Scientist: The target is the SseB protein N-terminal domain-containing protein from Arthrobacter: MDNGINNTPDGAAEEAAGTPAGETRPSSPEPATALEQAIVAGQSGTISNQDVITAIWNSELLSVGRLTVEDDPASFQALVLQSPEGAAPVAATFTDAQRIPQRIRDTAPIMVKASGEATLRSIAPGYGLAINPGNSLGLELGPEGVEAVVAAFGGSAAGTDSSNE

The starting nanobody, numbered sequentially along its chain, is: QVQLQESGGGLVQPGGSLRLSCAASGFLPDSLALSWVRQAPGEGREWVSSIRLSTGSKYYADSVKGRFTIARDNVKNTLYLLMDSLKSDDTAVYYCARLWRSSDNGYISWGQGTQVTVSS

Here is the predicted structure of the unmutated complex.
């Protein structure tokens, strides 16, 4: 579809349409981190998609998962979410521990904090990234979006194969 | 919040030795294990060695047993990896990692890595 970031002009649409008037349901949670603020600003069109991507790159994200070997951090396996309709799987990440739903904490109790850059570079080909899945303060990049961001920001000079220095 | 910083990598000839350090810049409460993990170009992460803090027990991958030694200095908050008899297959970025817990949650903190290159 697109490159995985979709902050449509009516990005608050269906969520706003689903919110009844009055006091029976609380408002969307308030953004609490700079990244959450950037995500909301991108949804409202206040900042560009590029500005949101830059905020992701420079922010910290929490990956969640489990250890397959007790006490061995190299055995960490990140939680991956997959739509039943065959959409690409996405790695689940969060802006803050308080954003992690209890059902996810129960199944993926180990957290890894890393920069958005490190997180994006760690995504295997064919996988996307979800930030705060299921929360209005989140967003999702498809696999092509992840690749595009890494290519745009993470280009580095290829090392020369000089035998010395 | 704890920051981990590796150092001591470099270029060395086969058969050589290096000592890697991982300095912790903050408080280390509730640590369960400290580990070294490496990643060679084009490959996945490979566990190298760990020390379990509750027992002091040390563990090594088969590929490094007898050649590498993990050590810890609690006073300096520093984890070491002494690498002897280095081979070209040891070429990789080496990361230290801290497994720890807070409340009901486990956490992994990673360092930034230090490059080890074994080449003639």
């Amino acid at each position: 579809m697109d490159n995985g970031i979709n902050n449509t002009p009516d990005g608050a649409a269906e969520e706003a349409a689903g919110t009844p008037a009055g006091e029976t349901r609380p408002s969307s949670p308030e953004p609490a981190t700079a990244l959450e603020q950037a995500i909301v600003a991108g949804q409202s069109g206040t900042i560009s998609n590029q500005d949101v991507i830059t905020a992701i790159w420079n922010s910290e994200l929490l990956s969640v998962g489990r250890l397959t070997v007790e006490d061995d951090p190299a055995s960490f396996q990140a939680l991956v979410l997959q739509s039943p309709e065959g959409a690409a799987p996405v790695a689940a990440t969060f802006t803050d521990a308080q954003r992690i739903p209890q059902r996810i904490r129960d199944t993926a109790p180990i957290m890894v904090k890393a920069s958005g850059e490190a997180t994006l570079r760690s995504i295997a080909p064919g996988y996307g990234l979800a930030i705060n899945p299921g929360n209005s303060l989140g967003l999702e990049l498809g696999p092509e979006g992840v690749e595009a961001v890494v290519a745009a920001f993470g280009g580095s000079a290829a090392g020369t194969d000089s035998s010395n220095e | 919040q704890v920051q981990l910083q590796e150092s001591g990598g470099g270029l060395v000839q086969p058969g050589g030795s290096l000592r890697l350090s991982c300095a912790a810049s903050g408080f280390l409460p509730d640590s369960l294990a400290l580990s070294w993990v490496r990643q060679a170009p084009g490959e996945g992460r490979e566990w190298v060695s760990s020390i379990r803090l509750s027992t002091g027990s040390k563990y090594y991958a088969d590929s490094v047993k007898g050649r590498f030694t993990i050590a810890r200095d609690n006073v300096k908050n520093t984890l070491y990896l002494l690498m002897d008899s280095l081979k070209s297959d040891d070429t990789a970025v080496y990361y230290c990692a801290r497994l720890w817990r807070s409340s009901d949650n486990g956490y992994i903190s990673w360092g930034q890595g230090t490059q080890v290159t074994v080449s003639s």

Colleague: Every structure and outcome here reflects a computer model's view of the interface rather than a laboratory measurement.

Scientist: The first candidate is S35R, in CDR1, where the binder's Ser35 rests against the target's Pro73. How does it fare?

Colleague: It is a far poorer predicted binder than the start, and the model cannot place it reliably on the target. A long, charged arginine probably has no room where the small serine meets the proline ring.

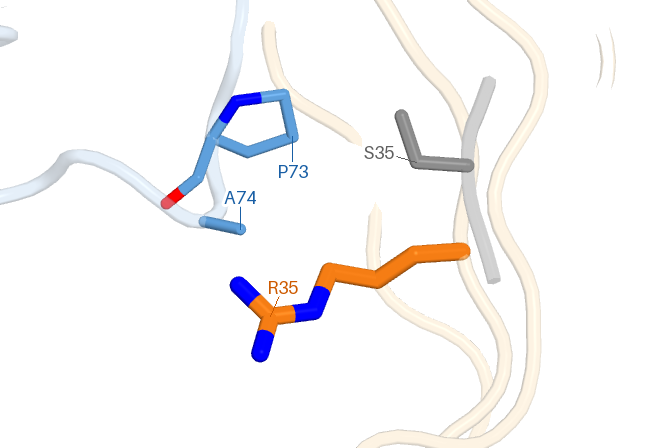
S35R is shown with the old side chain in gray, the new one in orange, and target residues Pro73 and Ala74 in blue. Only one of the repeated predictions is pictured each time, with dashes for its possible hydrogen bonds; a bond that most other predictions lack is treated as absent in the text.

Scientist: In CDR3, the binder's Tyr107 lies against the target's Met111. What does Y107V do?

Colleague: It is expected to hurt, and no dependable pose emerges. An aromatic ring offers methionine a broad surface, which the short valine may be unable to replace.

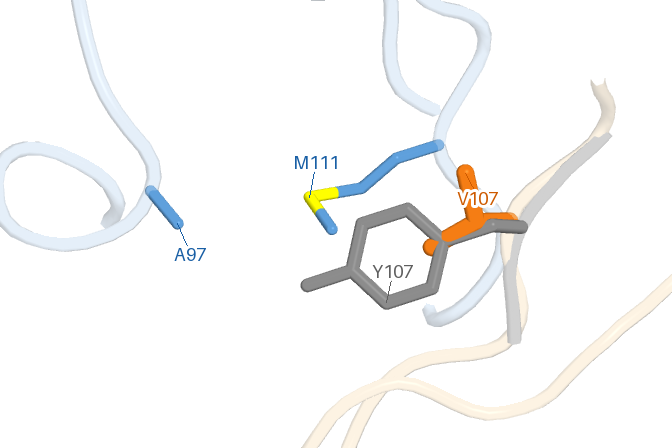
Y107V is shown with the target's Ala97 and Met111.

Scientist: What about N105L? The binder's Asn105, also in CDR3, hydrogen-bonds to the target's Arg105 and touches its Met111.

Colleague: That gives a poorer predicted binder, with an uncertain placement. Leucine could suit methionine, but its side chain cannot accept a hydrogen bond from arginine, which may be the cost.

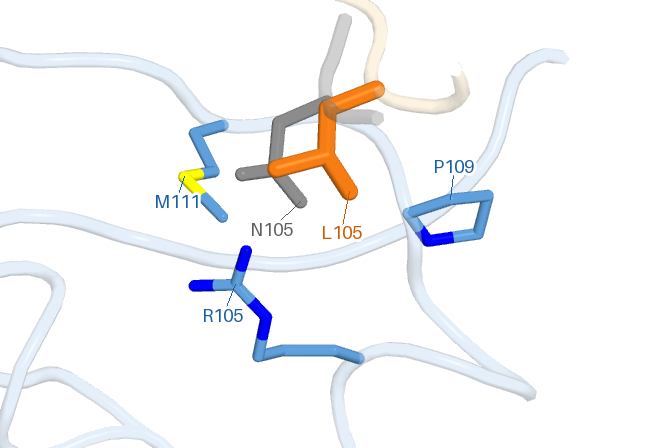
N105L appears beside the target's Arg105, Pro109 and Met111.

Scientist: Back at the tyrosine that meets the target's Met111, how does Y107T compare with the start?

Colleague: Predicted binding is poorer, and the model settles on no clear complex. Threonine is shaped like valine but polar, so the two results together suggest that the missing ring matters more than the replacement's polarity.

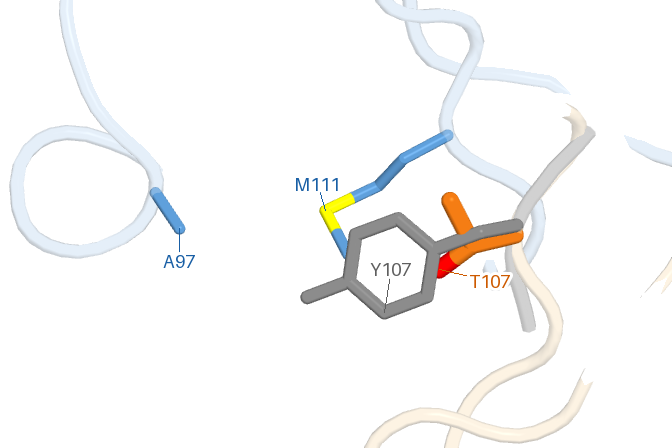
Y107T is drawn with the target's Ala97 and Met111.

Scientist: N105R replaces the asparagine that contacts the target's Arg105 and Met111. What happens?

Colleague: This mutation is also expected to hurt, leaving no trustworthy contacts to inspect. It may bring two positive charges together. Like leucine, arginine also lacks the side-chain oxygen that lets asparagine accept a hydrogen bond.

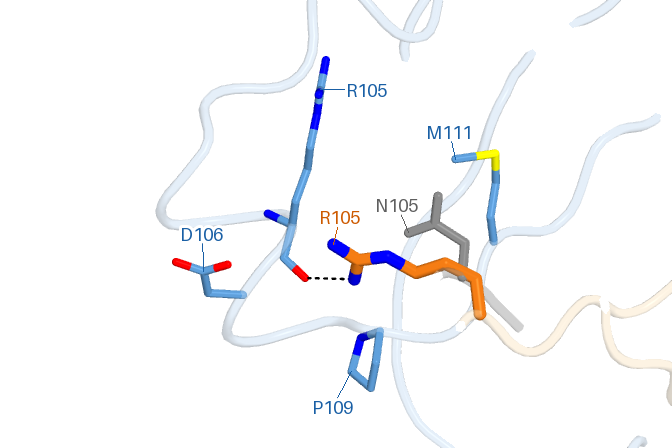
N105R is shown among the target's Arg105, Asp106, Pro109 and Met111.

Scientist: And S35L, at the serine beside the target's Pro73?

Colleague: It is a poorer predicted binder, though the drop is smaller than with arginine. Its pose is unresolved. With both a charged and a hydrophobic replacement losing ground, size looks like the shared problem.

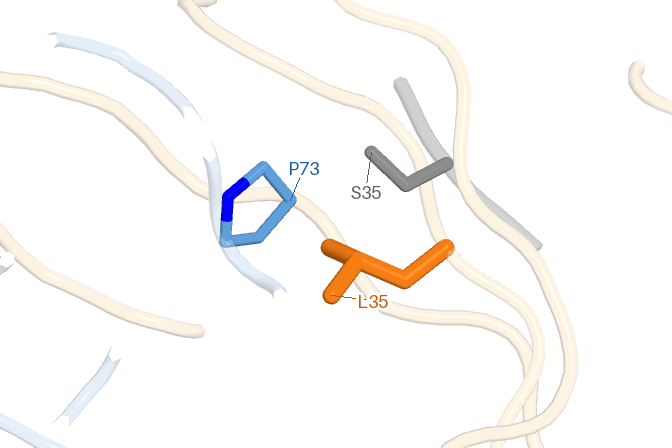
S35L is shown next to the target's Pro73.

Scientist: The binder's Ala97, at the base of CDR3, touches that same proline. How does A97I do?

Colleague: The model expects it to hurt and finds no convincing way to dock it. The target's Pro73 already has the binder's Ser35, Ile108 and Trp110 around it, so a branched side chain may overcrowd the site.

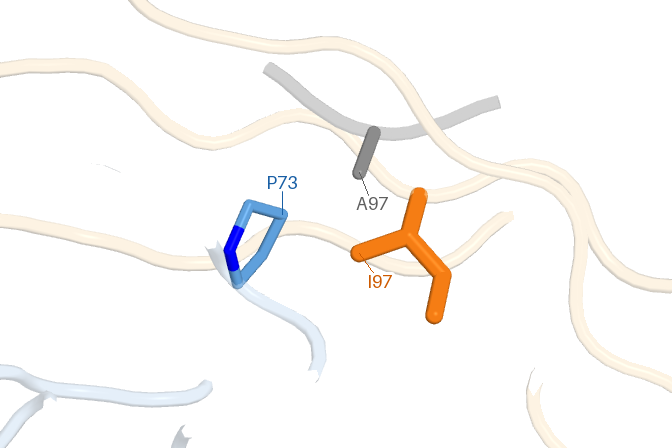
A97I is drawn with the target's Pro73.

Scientist: Next is I108P. In CDR3, Ile108 contacts the target's Pro73, Phe76, Ile110 and Val112, and its backbone hydrogen-bonds to that of Met111.

Colleague: This candidate is a poorer predicted binder, without a reliable pose. Proline has no backbone NH to donate and restricts the chain's shape, so it probably disrupts pairing with the target's strand while giving up hydrophobic contact.

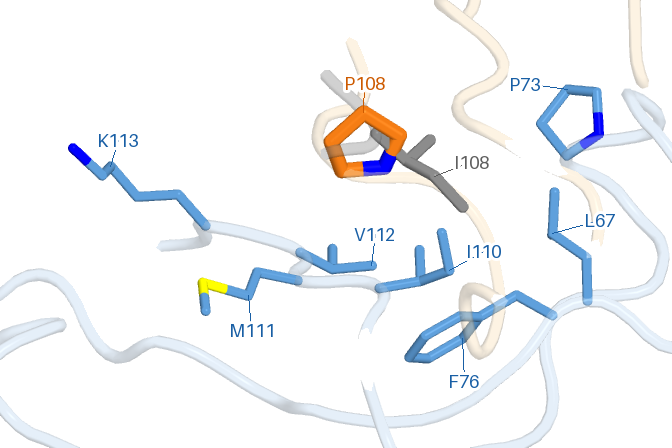
I108P is laid onto the earlier design's pose, with target residues including Pro73, Phe76, Ile110, Met111 and Val112.

Scientist: The binder's Gly106, in CDR3, makes backbone hydrogen bonds with the target's Pro109 and Met111. What comes of G106W?

Colleague: It is expected to hurt, and the arrangement of the complex becomes uncertain. The rigid, bulky indole may be hard to accommodate where the two backbones meet.

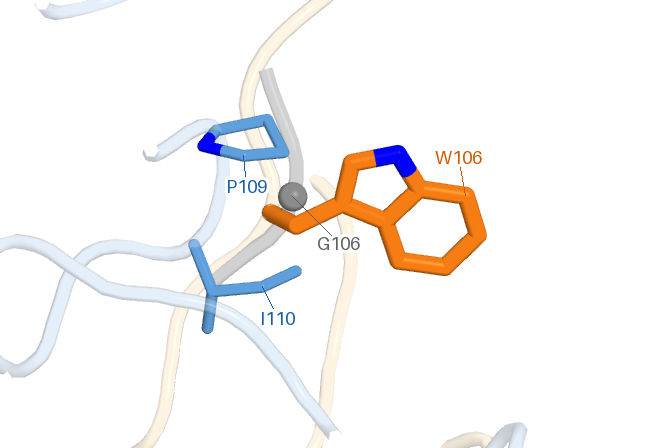
G106W appears with the target's Pro109 and Ile110.

Scientist: How about L99I? That CDR3 leucine sits against the target's Leu67 and Asp71.

Colleague: It makes a poorer predicted binder, so the start remains the current lead. There is no firm pose to explain why. Isoleucine is the same size but branches closer to the backbone, which suggests that shape matters here.

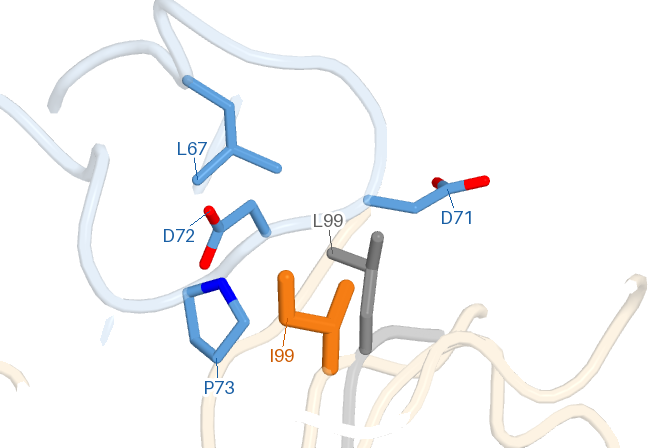
L99I is shown with the target's Leu67, Asp71, Asp72 and Pro73.

Scientist: G106R changes the glycine that pairs with the backbone of the target's Pro109 and Met111. What is the result?

Colleague: It is a better predicted binder and becomes the current lead. Arg106 keeps the backbone bond to Met111, loses the one to Pro109, leans on the target's Ile110 and forms a salt bridge with its Asp71. The pose shifts, and the target's Lys113 gains a contact with the binder's Tyr107 and a backbone hydrogen bond with its Ile108. Unlike tryptophan, arginine is flexible and has a charged tip, which may let it lie along the strand and reach the acidic loop. The extra contacts elsewhere could contribute too.

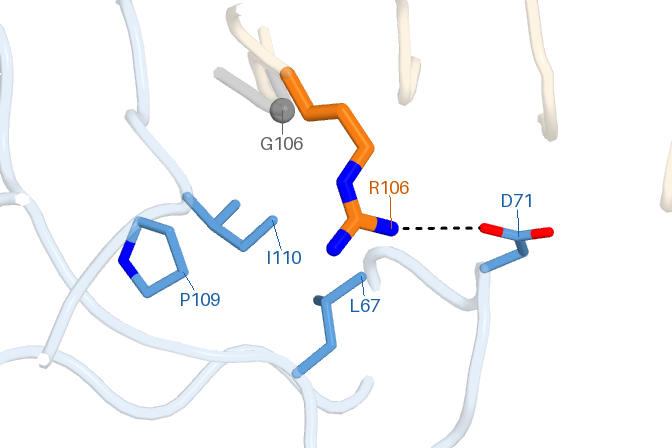
G106R is drawn with the target's Leu67, Asp71, Pro109 and Ile110.

Scientist: With G106R carried forward, what does A33I do? Ala33, in CDR1, only grazes the target's Asp71 and Pro73.

Colleague: It is expected to help greatly, and the current lead now carries both mutations. Ile33 presses against Asp71, the pose moves again, and the binder's framework Arg45 gains a hydrogen bond to the backbone of the target's Phe76. The larger side chain plausibly fills a gap beside the loop and seats the nanobody more snugly.

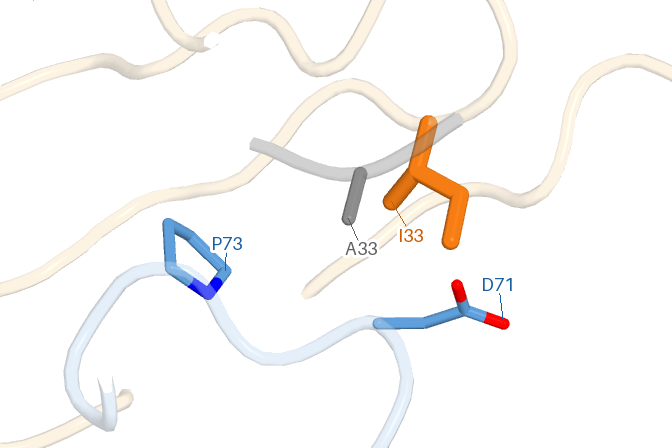
A33I is shown beside the target's Asp71 and Pro73.

Scientist: In that design, Ile108 touches the target's Pro73, Phe76, Ile110 and Val112, with backbone bonds to Met111 and Lys113. What about I108V?

Colleague: It is a poorer predicted binder than the current lead. Val108 retains only the Ile110 contact and the backbone bond to Met111. Removing a single carbon seems to leave this hydrophobic patch underfilled, which may also loosen the strand pairing.

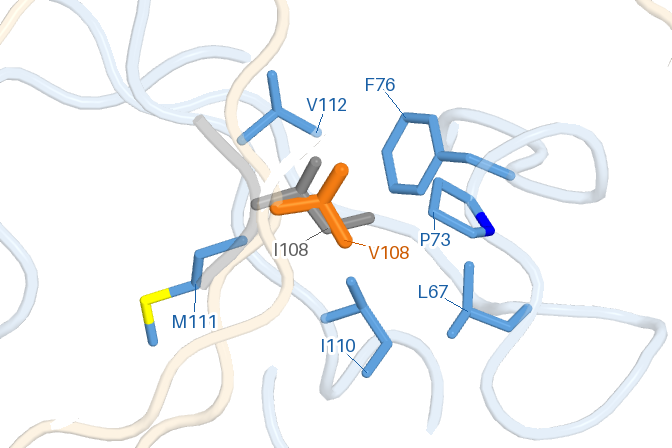
I108V appears among target residues including Pro73, Phe76, Ile110, Met111 and Val112.

Scientist: And I108F, replacing the same isoleucine between the target's Pro73, Phe76, Ile110 and Val112?

Colleague: That is expected to hurt badly, and no credible pose remains. Phenylalanine is hydrophobic, but its ring is probably too large or too flat for the space. Taken with proline and valine, it points to a close fit around isoleucine.

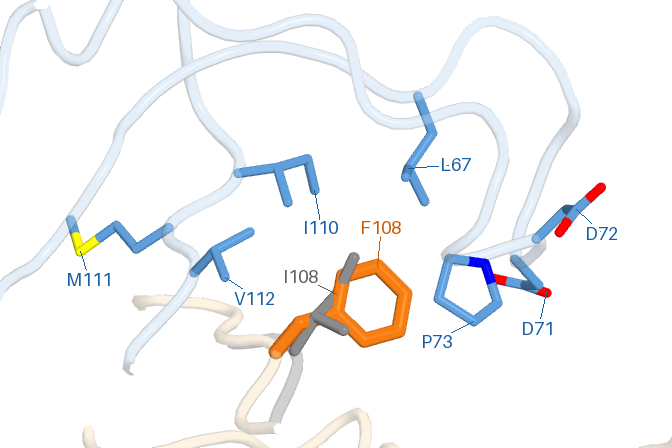
I108F is drawn with target residues including Leu67, Pro73, Ile110 and Val112.

Scientist: What does R106I do? In the current lead, Arg106 touches the target's Ile110 and makes a backbone bond with its Met111.

Colleague: The candidate is a far poorer predicted binder. Ile106 holds no consistent contact with the target, and the pose shifts. The binder's Arg45 loses its bond to the target's Phe76, and the binder's Leu99 leaves the target's Asp71. The Arg106 salt bridge is already absent from the current lead, so its loss cannot explain this. Perhaps the position accepts glycine or a slender side chain more readily than one with bulk near the backbone, such as isoleucine or tryptophan.

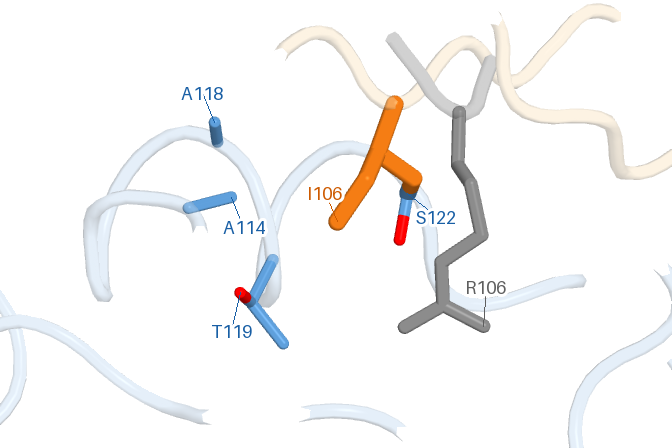
R106I is shown with the old binder laid onto the new pose, near the target's Ala114, Ala118, Thr119 and Ser122.

Scientist: Which design ranks highest overall?

Colleague: The one carrying A33I and G106R, a far better predicted binder than the start, with a confidently modelled interface: QVQLQESGGGLVQPGGSLRLSCAASGFLPDSLILSWVRQAPGEGREWVSSIRLSTGSKYYADSVKGRFTIARDNVKNTLYLLMDSLKSDDTAVYYCARLWRSSDNRYISWGQGTQVTVSS

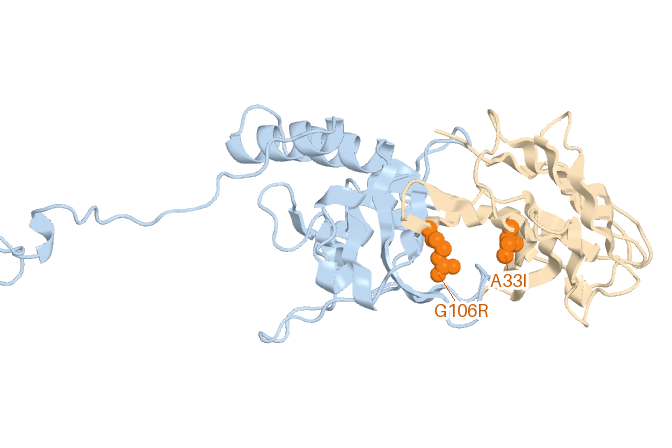
The whole final complex is shown with the target pale blue, the binder pale orange, and side chains that differ from the start as orange spheres.

Scientist: So what does this target want from a binder?

Colleague: The predictions favor a CDR3 that pairs its backbone with the target's strand at Met111 and Lys113. On the binder, that goes with a hydrogen-bond acceptor such as asparagine at 105, a long, flexible arginine at 106, an aromatic tyrosine at 107, and isoleucine at 108 to fit the hydrophobic patch.

They also favor a close fit around the target's loop from Asp71 to Ala74. The binder's Ile33 and Leu99 touch Asp71 while its Arg52 supplies a salt bridge, and its small Ser35 and Ala97 leave room for Pro73. Framework residues Val37, Arg45, Trp47 and Trp110 complete that surface, though neither they nor Arg52 are varied here.

The predictions argue against enlarging binder positions 35 or 97, replacing the amide at 105 with leucine or arginine, putting isoleucine or tryptophan at 106, or trading the ring at 107 for a short side chain. At 99 and 108, even the conservative swaps tried are expected to hurt.